# Shaping a nanobody against asparaginase

Our target is asparaginase from a Betaproteobacteria bacterium.

Target sequence: MTSHEPLVFISCGGTIEKIYLPSSGTLGFDHSRVEKWLTSARLAPPWRCETLMLIDSLEMTAAHREALAARIAELPERHIIVLHGTDTMTESAQTLMLRRKADQVIVFTGAMVPAGLENSDAFFNLGLATSGVQLLSPGVYIAMSGRIFAADQAQKNHAEGMFESTKPNGSK

Starting nanobody, numbered sequentially along the chain: QVQLQESGGGLVQAGGSLRLSCAASGNSISNYIIGWYRQAPGKEREFVAGILKKFTDYADSVKGRFTISRDNAKNTVYLQMNSLKPEDTAVYYCAAFQNGSAKNYWGQGTQVTVSS

Predicted structure:
């Protein structure tokens, strides 16, 4: 008897999905490769993926975050992984904390290095998020830097290129 | 374990104001996500406003008219409703949930009726 709940991967872009574009000589987007990655990962639970947008998180507006919240509210799956750019990941995650359905487990992840590069953190983070989404209680989380954070307790340390816990109460 | 009780509903003319209160007991609400929801007759319950620490969010239909706030010393969350419209008529519920918990707590609701 299968008992595993299905997973849905929602792509919003970010460095995890960027590729080198020879025509411009820069990093950018052409299409999502998440389906190929997940097929290669040989996931036992049923899964699907959906590209909602392919955007740098610094370019995301309130309308983009609203679109993400609206789409997630429509999803039948409880176990949701969001691939997202790292710079404003916490903003989107906190929006979802207020807007998610009560039974949803939402794990945001991304990468500091594009998935196509040999030294990428992408597949490690994706694995962390995939495991976390199946084990965590309902809520919104960030799976980055070898840790899983509650969405309201994480920040990106830009100097170190890592996520870390926010300081408790009364921080200066 | 949190128990929630709404108050402050009633009948008000269009353009008027009401302030709803959600008083909590059993535990401190300082670390809970608190939301206001409403349900009009024959409709599904819909999100109105939410608060987590200092972060707030509102449904588009109430932005600029409603304000959510929290008083941790009184263990109470408020919804200030200004410029009320007949379409705001509904039963208003407060709810509490915590990131990382499967349990959700709901109040019994308070009726708000906005007459023309």
């Amino acid at each position: 008897m299968t008992s595993h709940e299905p997973l849905v991967f929602i792509s919003c872009g970010g460095t995890i999905e960027k590729i080198y574009l020879p025509s411009s000589g820069t990093l950018g987007f052409d299409h999502s490769r998440v389906e190929k990655w997940l097929t290669s990962a040989r996931l036992a639970p049923p899964w699907r993926c959906e590209t909602l947008m392919l955007i740098d998180s610094l370019e995301m507006t309130a309308a983009h975050r609203e679109a993400l919240a609206a789409r997630i509210a429509e999803l039948p799956e409880r176990h949701i992984i969001v691939l997202h750019g790292t710079d404003t990941m916490t903003e989107s995650a906190q929006t979802l904390m207020l807007r998610r359905k009560a039974d949803q487990v939402i794990v945001f992840t991304g990468a500091m290095v594009p998935a196509g590069l040999e030294n990428s953190d992408a597949f490690f983070n994706l694995g962390l998020a995939t495991s976390g989404v199946q084990l965590l209680s309902p809520g919104v989380y960030i799976a980055m830097s070898g840790r899983i954070f509650a969405a309201d307790q994480a920040q990106k340390n830009h100097a170190e290129g890592m996520f870390e816990s926010t300081k408790p109460n009364g921080s200066k | 374990q949190v128990q929630l009780q709404e108050s402050g509903g009633g009948l008000v003319q269009a353009g008027g104001s009401l302030r709803l209160s959600c008083a909590a007991s059993g535990n401190s609400i300082s670390n809970y996500i608190i939301g206001w929801y409403r349900q009009a007759p024959g409709k599904e319950r819909e999100f109105v406003a939410g608060i987590l620490k200092k972060f707030t969010d509102y449904a588009d239909s109430v932005k600029g008219r409603f304000t959510i706030s929290r008083d941790n010393a009184k263990n109470t969350v408020y919804l200030q409703m200004n410029s009320l419209k007949p379409e705001d008529t509904a039963v208003y519920y407060c709810a509490a949930f915590q990131n990382g918990s499967a349990k959700n707590y709901w109040g019994q609701g308070t009726q708000v009726t906005v007459s023309s």

Nothing here is measured: the structures and the effects on binding are all computed predictions.

## The CDR1 and CDR3 loops

We begin with two mutations in the binder, I33F in CDR1 and S101N in CDR3. This mutant is predicted to engage the target less strongly than the starting design does. Originally, I33 rests against target M97, while S101 grazes target S137 and P138. With both side chains enlarged, the binder cannot be placed reliably, so we cannot tell which is responsible. The starting design remains the current lead.

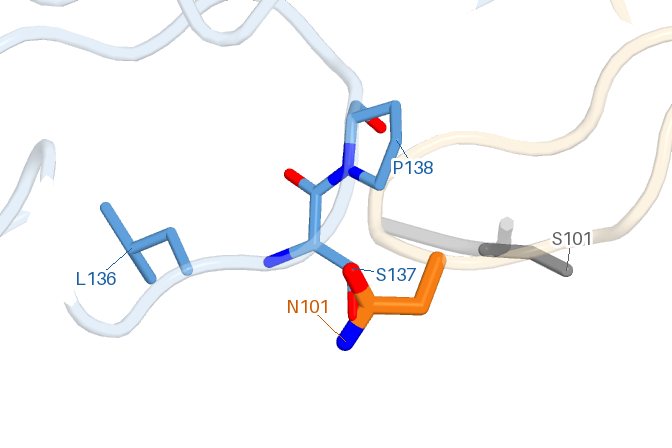
S101N near target L136, S137 and P138, with the mutant laid onto the earlier pose; the old side chain is gray, the new one orange and the target residues blue. Each close-up shows one of several predicted models, with close polar atoms joined by dashes; only those that persist from model to model count as bonds in the text.

Next come F97H and K103E, both in CDR3. The modelled grip on the target tightens. Histidine, like the phenylalanine before it, only brushes target M97 and R100, and position 103 makes no lasting contact with either charge. The contacts do not explain the gain. We carry both mutations forward.

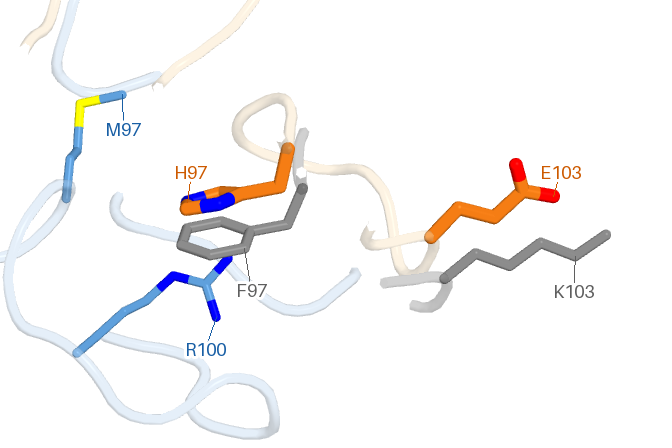
F97H and K103E, shown with target M97 and R100.

## The CDR2 face

Now take D57L, in CDR2. Its predicted effect is highly favorable for binding. The aspartate lies against target L98 and forms a salt bridge with target R99. Leucine gives up that bridge and nestles against target T95, L98 and R99, while binder L52 picks up target Q94. Arginine has a long hydrocarbon stem beneath its charge, and this stretch of helix seems to reward nonpolar coverage more than charge pairing. L57 joins the current lead.

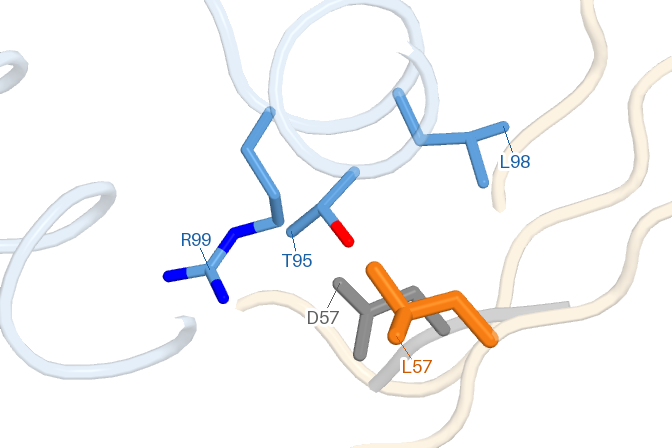
D57L beside target T95, L98 and R99.

What about G50D, at the start of CDR2? On this prediction, it would make binding much weaker. Glycine, which has no side chain, just skims target L98; with aspartate there, no dependable pose emerges. Plausibly there is too little room, and burying a charge beside leucine would add to the cost. We keep glycine.

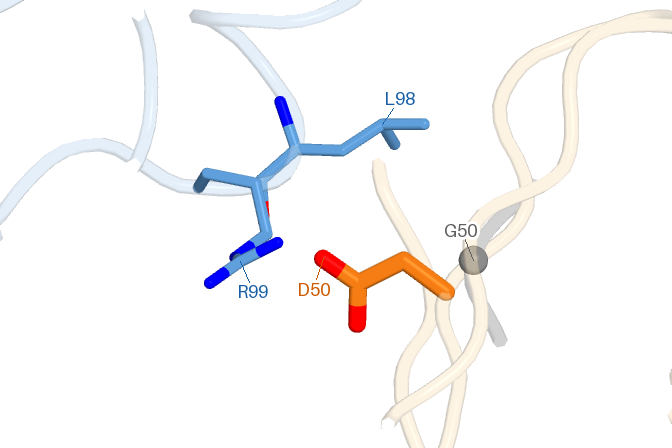
G50D beside target L98 and R99.

The next mutant pairs L57D with N104D in CDR3. It is predicted to engage the target far less strongly than the current lead. Aspartate at 57 recovers the salt bridge with target R99, but loses leucine's packing and sits near target E66, another negative charge. Binder K63 pairs with E66, while binder S101 loses a backbone hydrogen bond to target R100. Position 104 only grazes target A102 either way. Since we have already compared aspartate and leucine alone at 57, that reversal is the likelier cause. Neither mutation stays.

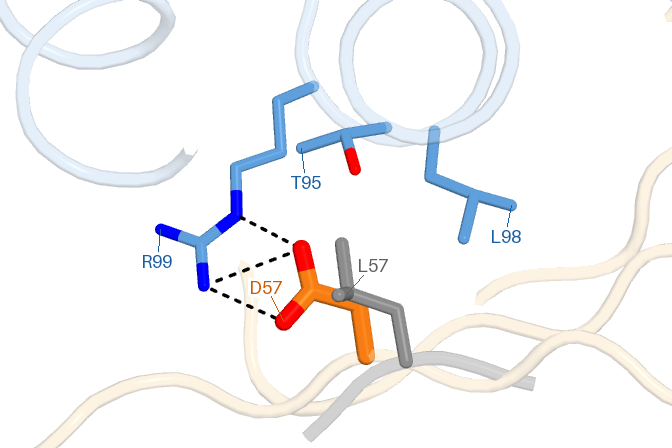
L57D beside target T95, L98 and R99.

With L52V, in CDR2, the predicted grip tightens. Leucine touches target Q94, M97 and D152; the shorter valine keeps M97 and D152 and trades Q94 for L98. Its neighbor, binder K53, now settles against target D152 and hydrogen bonds to its backbone. Perhaps the compact side chain lets the loop sit closer while still covering the nonpolar patch. V52 goes forward.

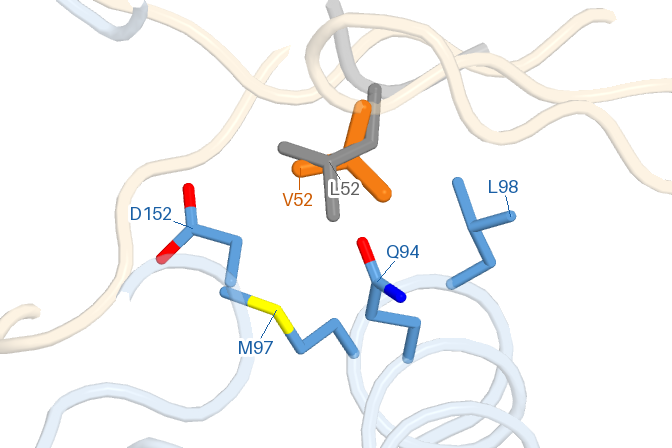
L52V among target Q94, M97, L98 and D152.

Now consider L57S. The computed effect is strongly unfavorable for binding. Serine hydrogen bonds to target E66 and still meets L98, but no longer covers T95 or R99. Binder V52 also slips off target M97 and D152, and binder Q98 loses its backbone hydrogen bond to target R100. As with aspartate, a polar interaction appears to be poor compensation for leucine's nonpolar bulk. We keep L57.

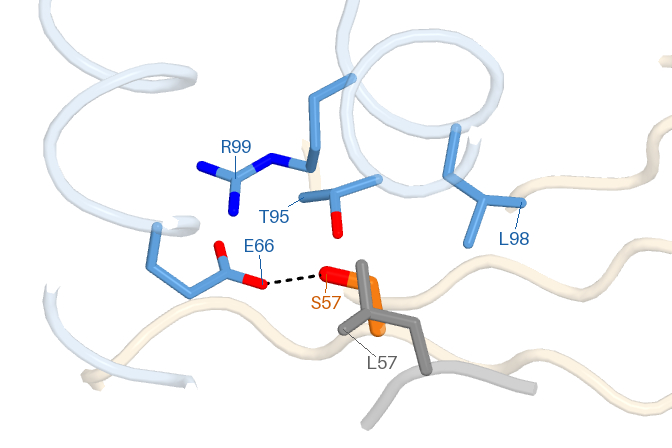
L57S with target E66, T95, L98 and R99.

## CDR3 and the flanks of CDR2

Here we combine Y58G in CDR2 with S101V in CDR3. On this prediction, the pair would make binding weaker. Position 58 has no stable contact before or after. S101 makes backbone hydrogen bonds to target R100 and P138, whereas valine merely brushes P138. Binder F47 gains target L98, but binder K53 loses its salt bridge to target D152, and binder Q98 its bond to target R100. Branched valine may distort CDR3, or glycine may slacken CDR2; we cannot separate the two. The current lead stands.

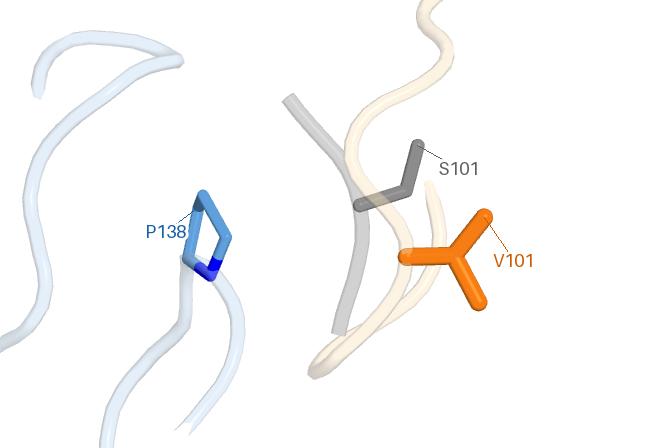
S101V next to target P138.

Another pair follows: S28L in CDR1 and G50A in CDR2. This mutant is expected to engage the target much less strongly than the current lead. S28 has no regular partner, G50 lightly touches target L98, and the mutant yields no trustworthy pose. Recalling G50D, we might suspect that even a methyl group crowds position 50, although S28L could contribute. Both are dropped.

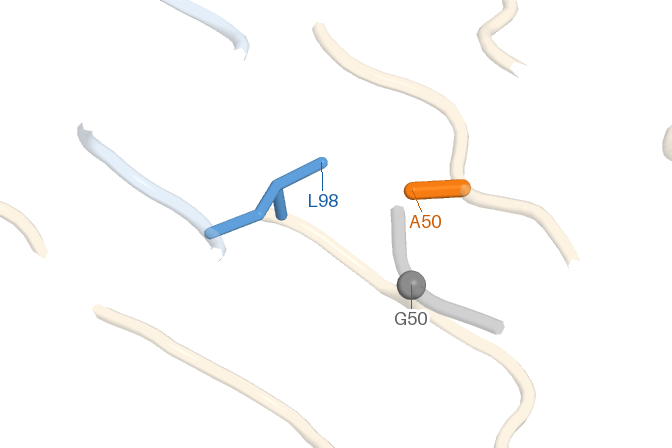
G50A next to target L98.

With N99L, in CDR3, the modelled grip loosens sharply. Asparagine fits against target M97 and G139 and hydrogen bonds to the backbone of V140. Leucine is similar in size, but its side chain cannot make that bond. The binder adopts a different pose, where L99 only skims the target's L52 and A67. This suggests that the amide helps anchor CDR3, and N99 stays.

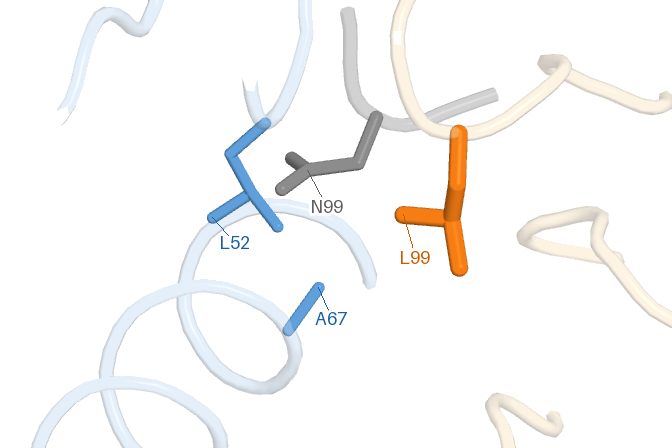
N99L with target L52 and A67, the old binder laid onto the new pose.

Further along CDR3 we have N104Y. Its predicted effect is favorable for binding. Asparagine hardly reaches the target's A102, while tyrosine lies against it and hydrogen bonds to the backbone of target R100. In the binder's framework, F47 also gains contact with target L98. A long ring with a polar tip seems well suited to reaching this target loop. Y104 enters the current lead.

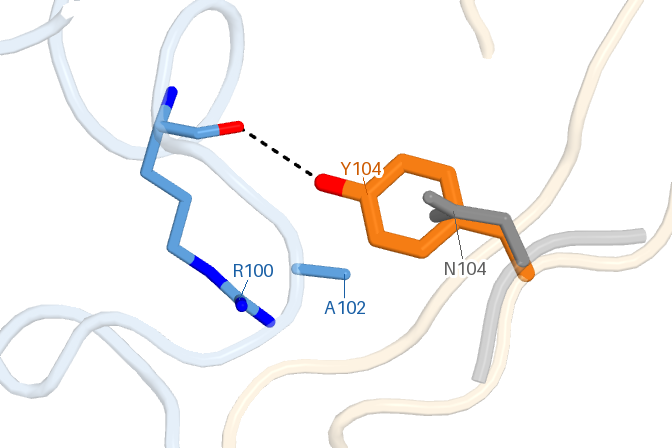
N104Y beside target R100 and A102.

## Along the target helix

Back in CDR2, consider F55Y. On this prediction, it would weaken binding. Phenylalanine spreads across target Q94, T95 and L98; tyrosine keeps only Q94. Binder F47 and V52 lose packing too, and binder D60 approaches the like-charged target E66. A new salt bridge from binder K63 to E66 and a hydrogen bond from binder G100 to target S137 evidently fall short of compensating. The added hydroxyl may push the ring out of its seat. We keep F55.

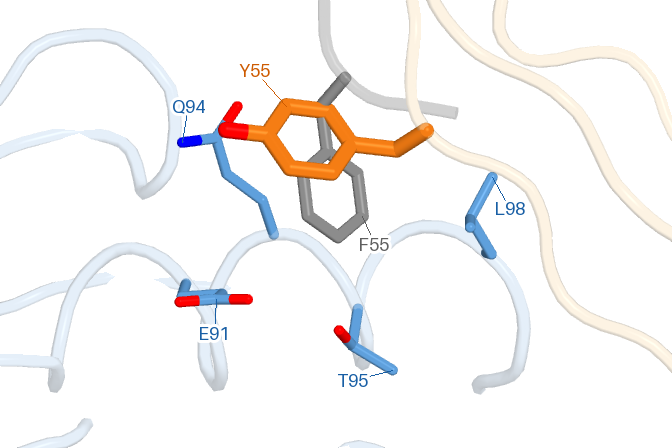
F55Y with target E91, Q94, T95 and L98.

In CDR1, the I33Y mutant is predicted to engage the target far less strongly than the current lead. Tyrosine retains isoleucine's contacts with target M97 and L98, and even adds packing and a hydrogen bond with D152. But look at the neighbors: binder V52 loses target M97 and D152, and binder K53 loses its bond to the D152 backbone. The ring apparently makes its contacts by displacing CDR2. Crowding would also fit the earlier double mutant containing I33F. Isoleucine stays.

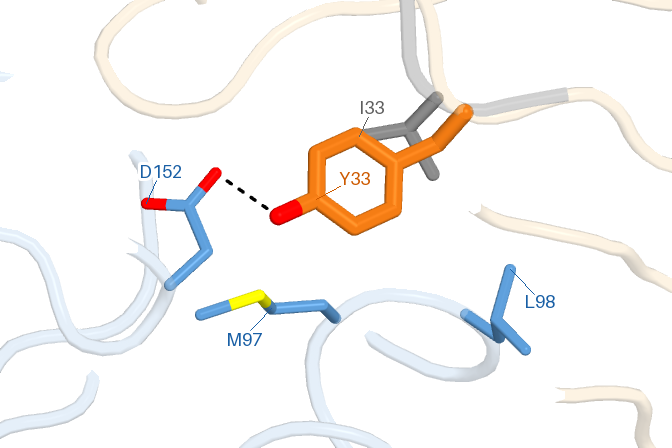
I33Y among target M97, L98 and D152.

With G50I, in CDR2, the computed grip loosens greatly. Glycine's light touch on target L98 gives way to a complex with no reliable pose. Isoleucine is chemically a natural partner for leucine, so lack of space is the simplest reading of all three substitutions here. G50 remains.

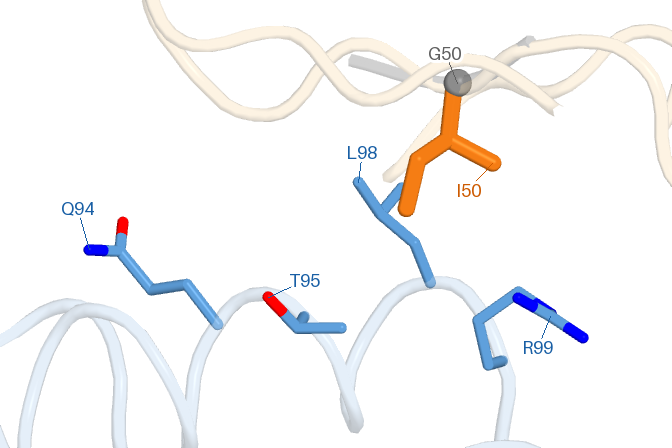
G50I with target Q94, T95, L98 and R99, the mutant laid onto the earlier pose.

Now take F55T. The predicted effect is highly unfavorable for binding. Where the ring covers target Q94, T95 and L98, threonine only grazes Q94 and L98. As with tyrosine, binder F47 and V52 lose packing, while binder D60 and K63 draw near target E66. Together, the two mutants suggest that this site needs a broad, wholly nonpolar side chain. We retain phenylalanine.

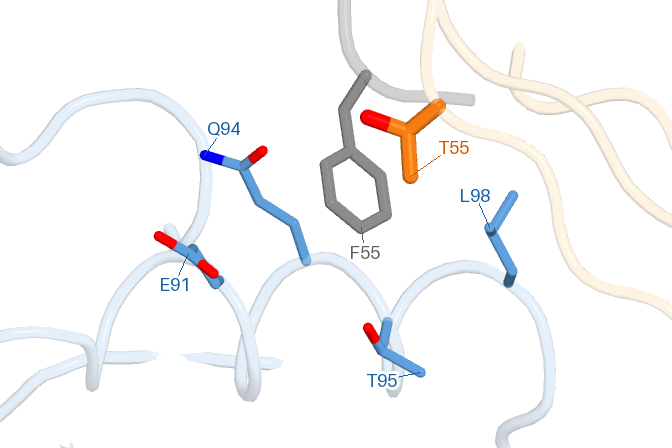
F55T with target E91, Q94, T95 and L98.

## The whole interface

The best design carries L52V, D57L, F97H, K103E and N104Y. It is predicted to bind far better than the starting nanobody, and its interface is modelled with confidence.

Final sequence: QVQLQESGGGLVQAGGSLRLSCAASGNSISNYIIGWYRQAPGKEREFVAGIVKKFTLYADSVKGRFTISRDNAKNTVYLQMNSLKPEDTAVYYCAAHQNGSAEYYWGQGTQVTVSS

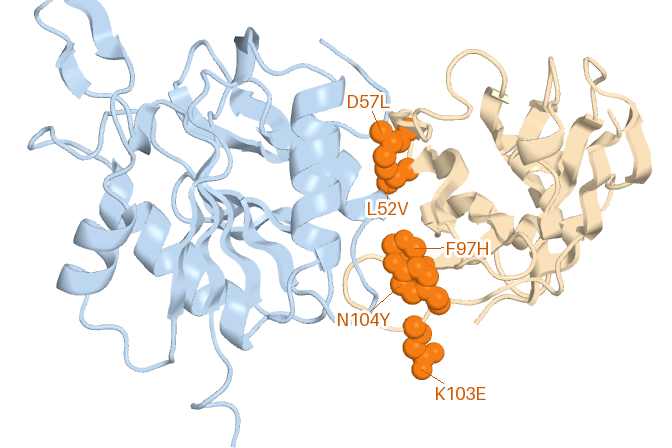
The final complex, with the target pale blue, the binder pale orange and the side chains that differ from the start as orange spheres.

So what does this target want? The predictions favor a fitted, nonpolar cover over its helix from Q94 to R99, centered on M97 and L98. The binder supplies this with aliphatic I33 and L57, compact V52, and the rings of F47 and F55.

Around that core, they favor polar anchors: binder K53 pairs with target D152, the amide of binder N99 holds the backbone of target V140, and binder Y104 reaches the backbone of target R100. In the final model, binder H97 also bonds to the backbone of target M97, and the CDR3 backbone bonds to target R100 and P138.

The predictions argue against adding a side chain at binder position 50, an aromatic ring at 33, polar groups at 55 or 57, or leucine in place of the amide at 99. And they suggest weighing any new hydrogen bond or salt bridge against the packing it costs, including that of its neighbors.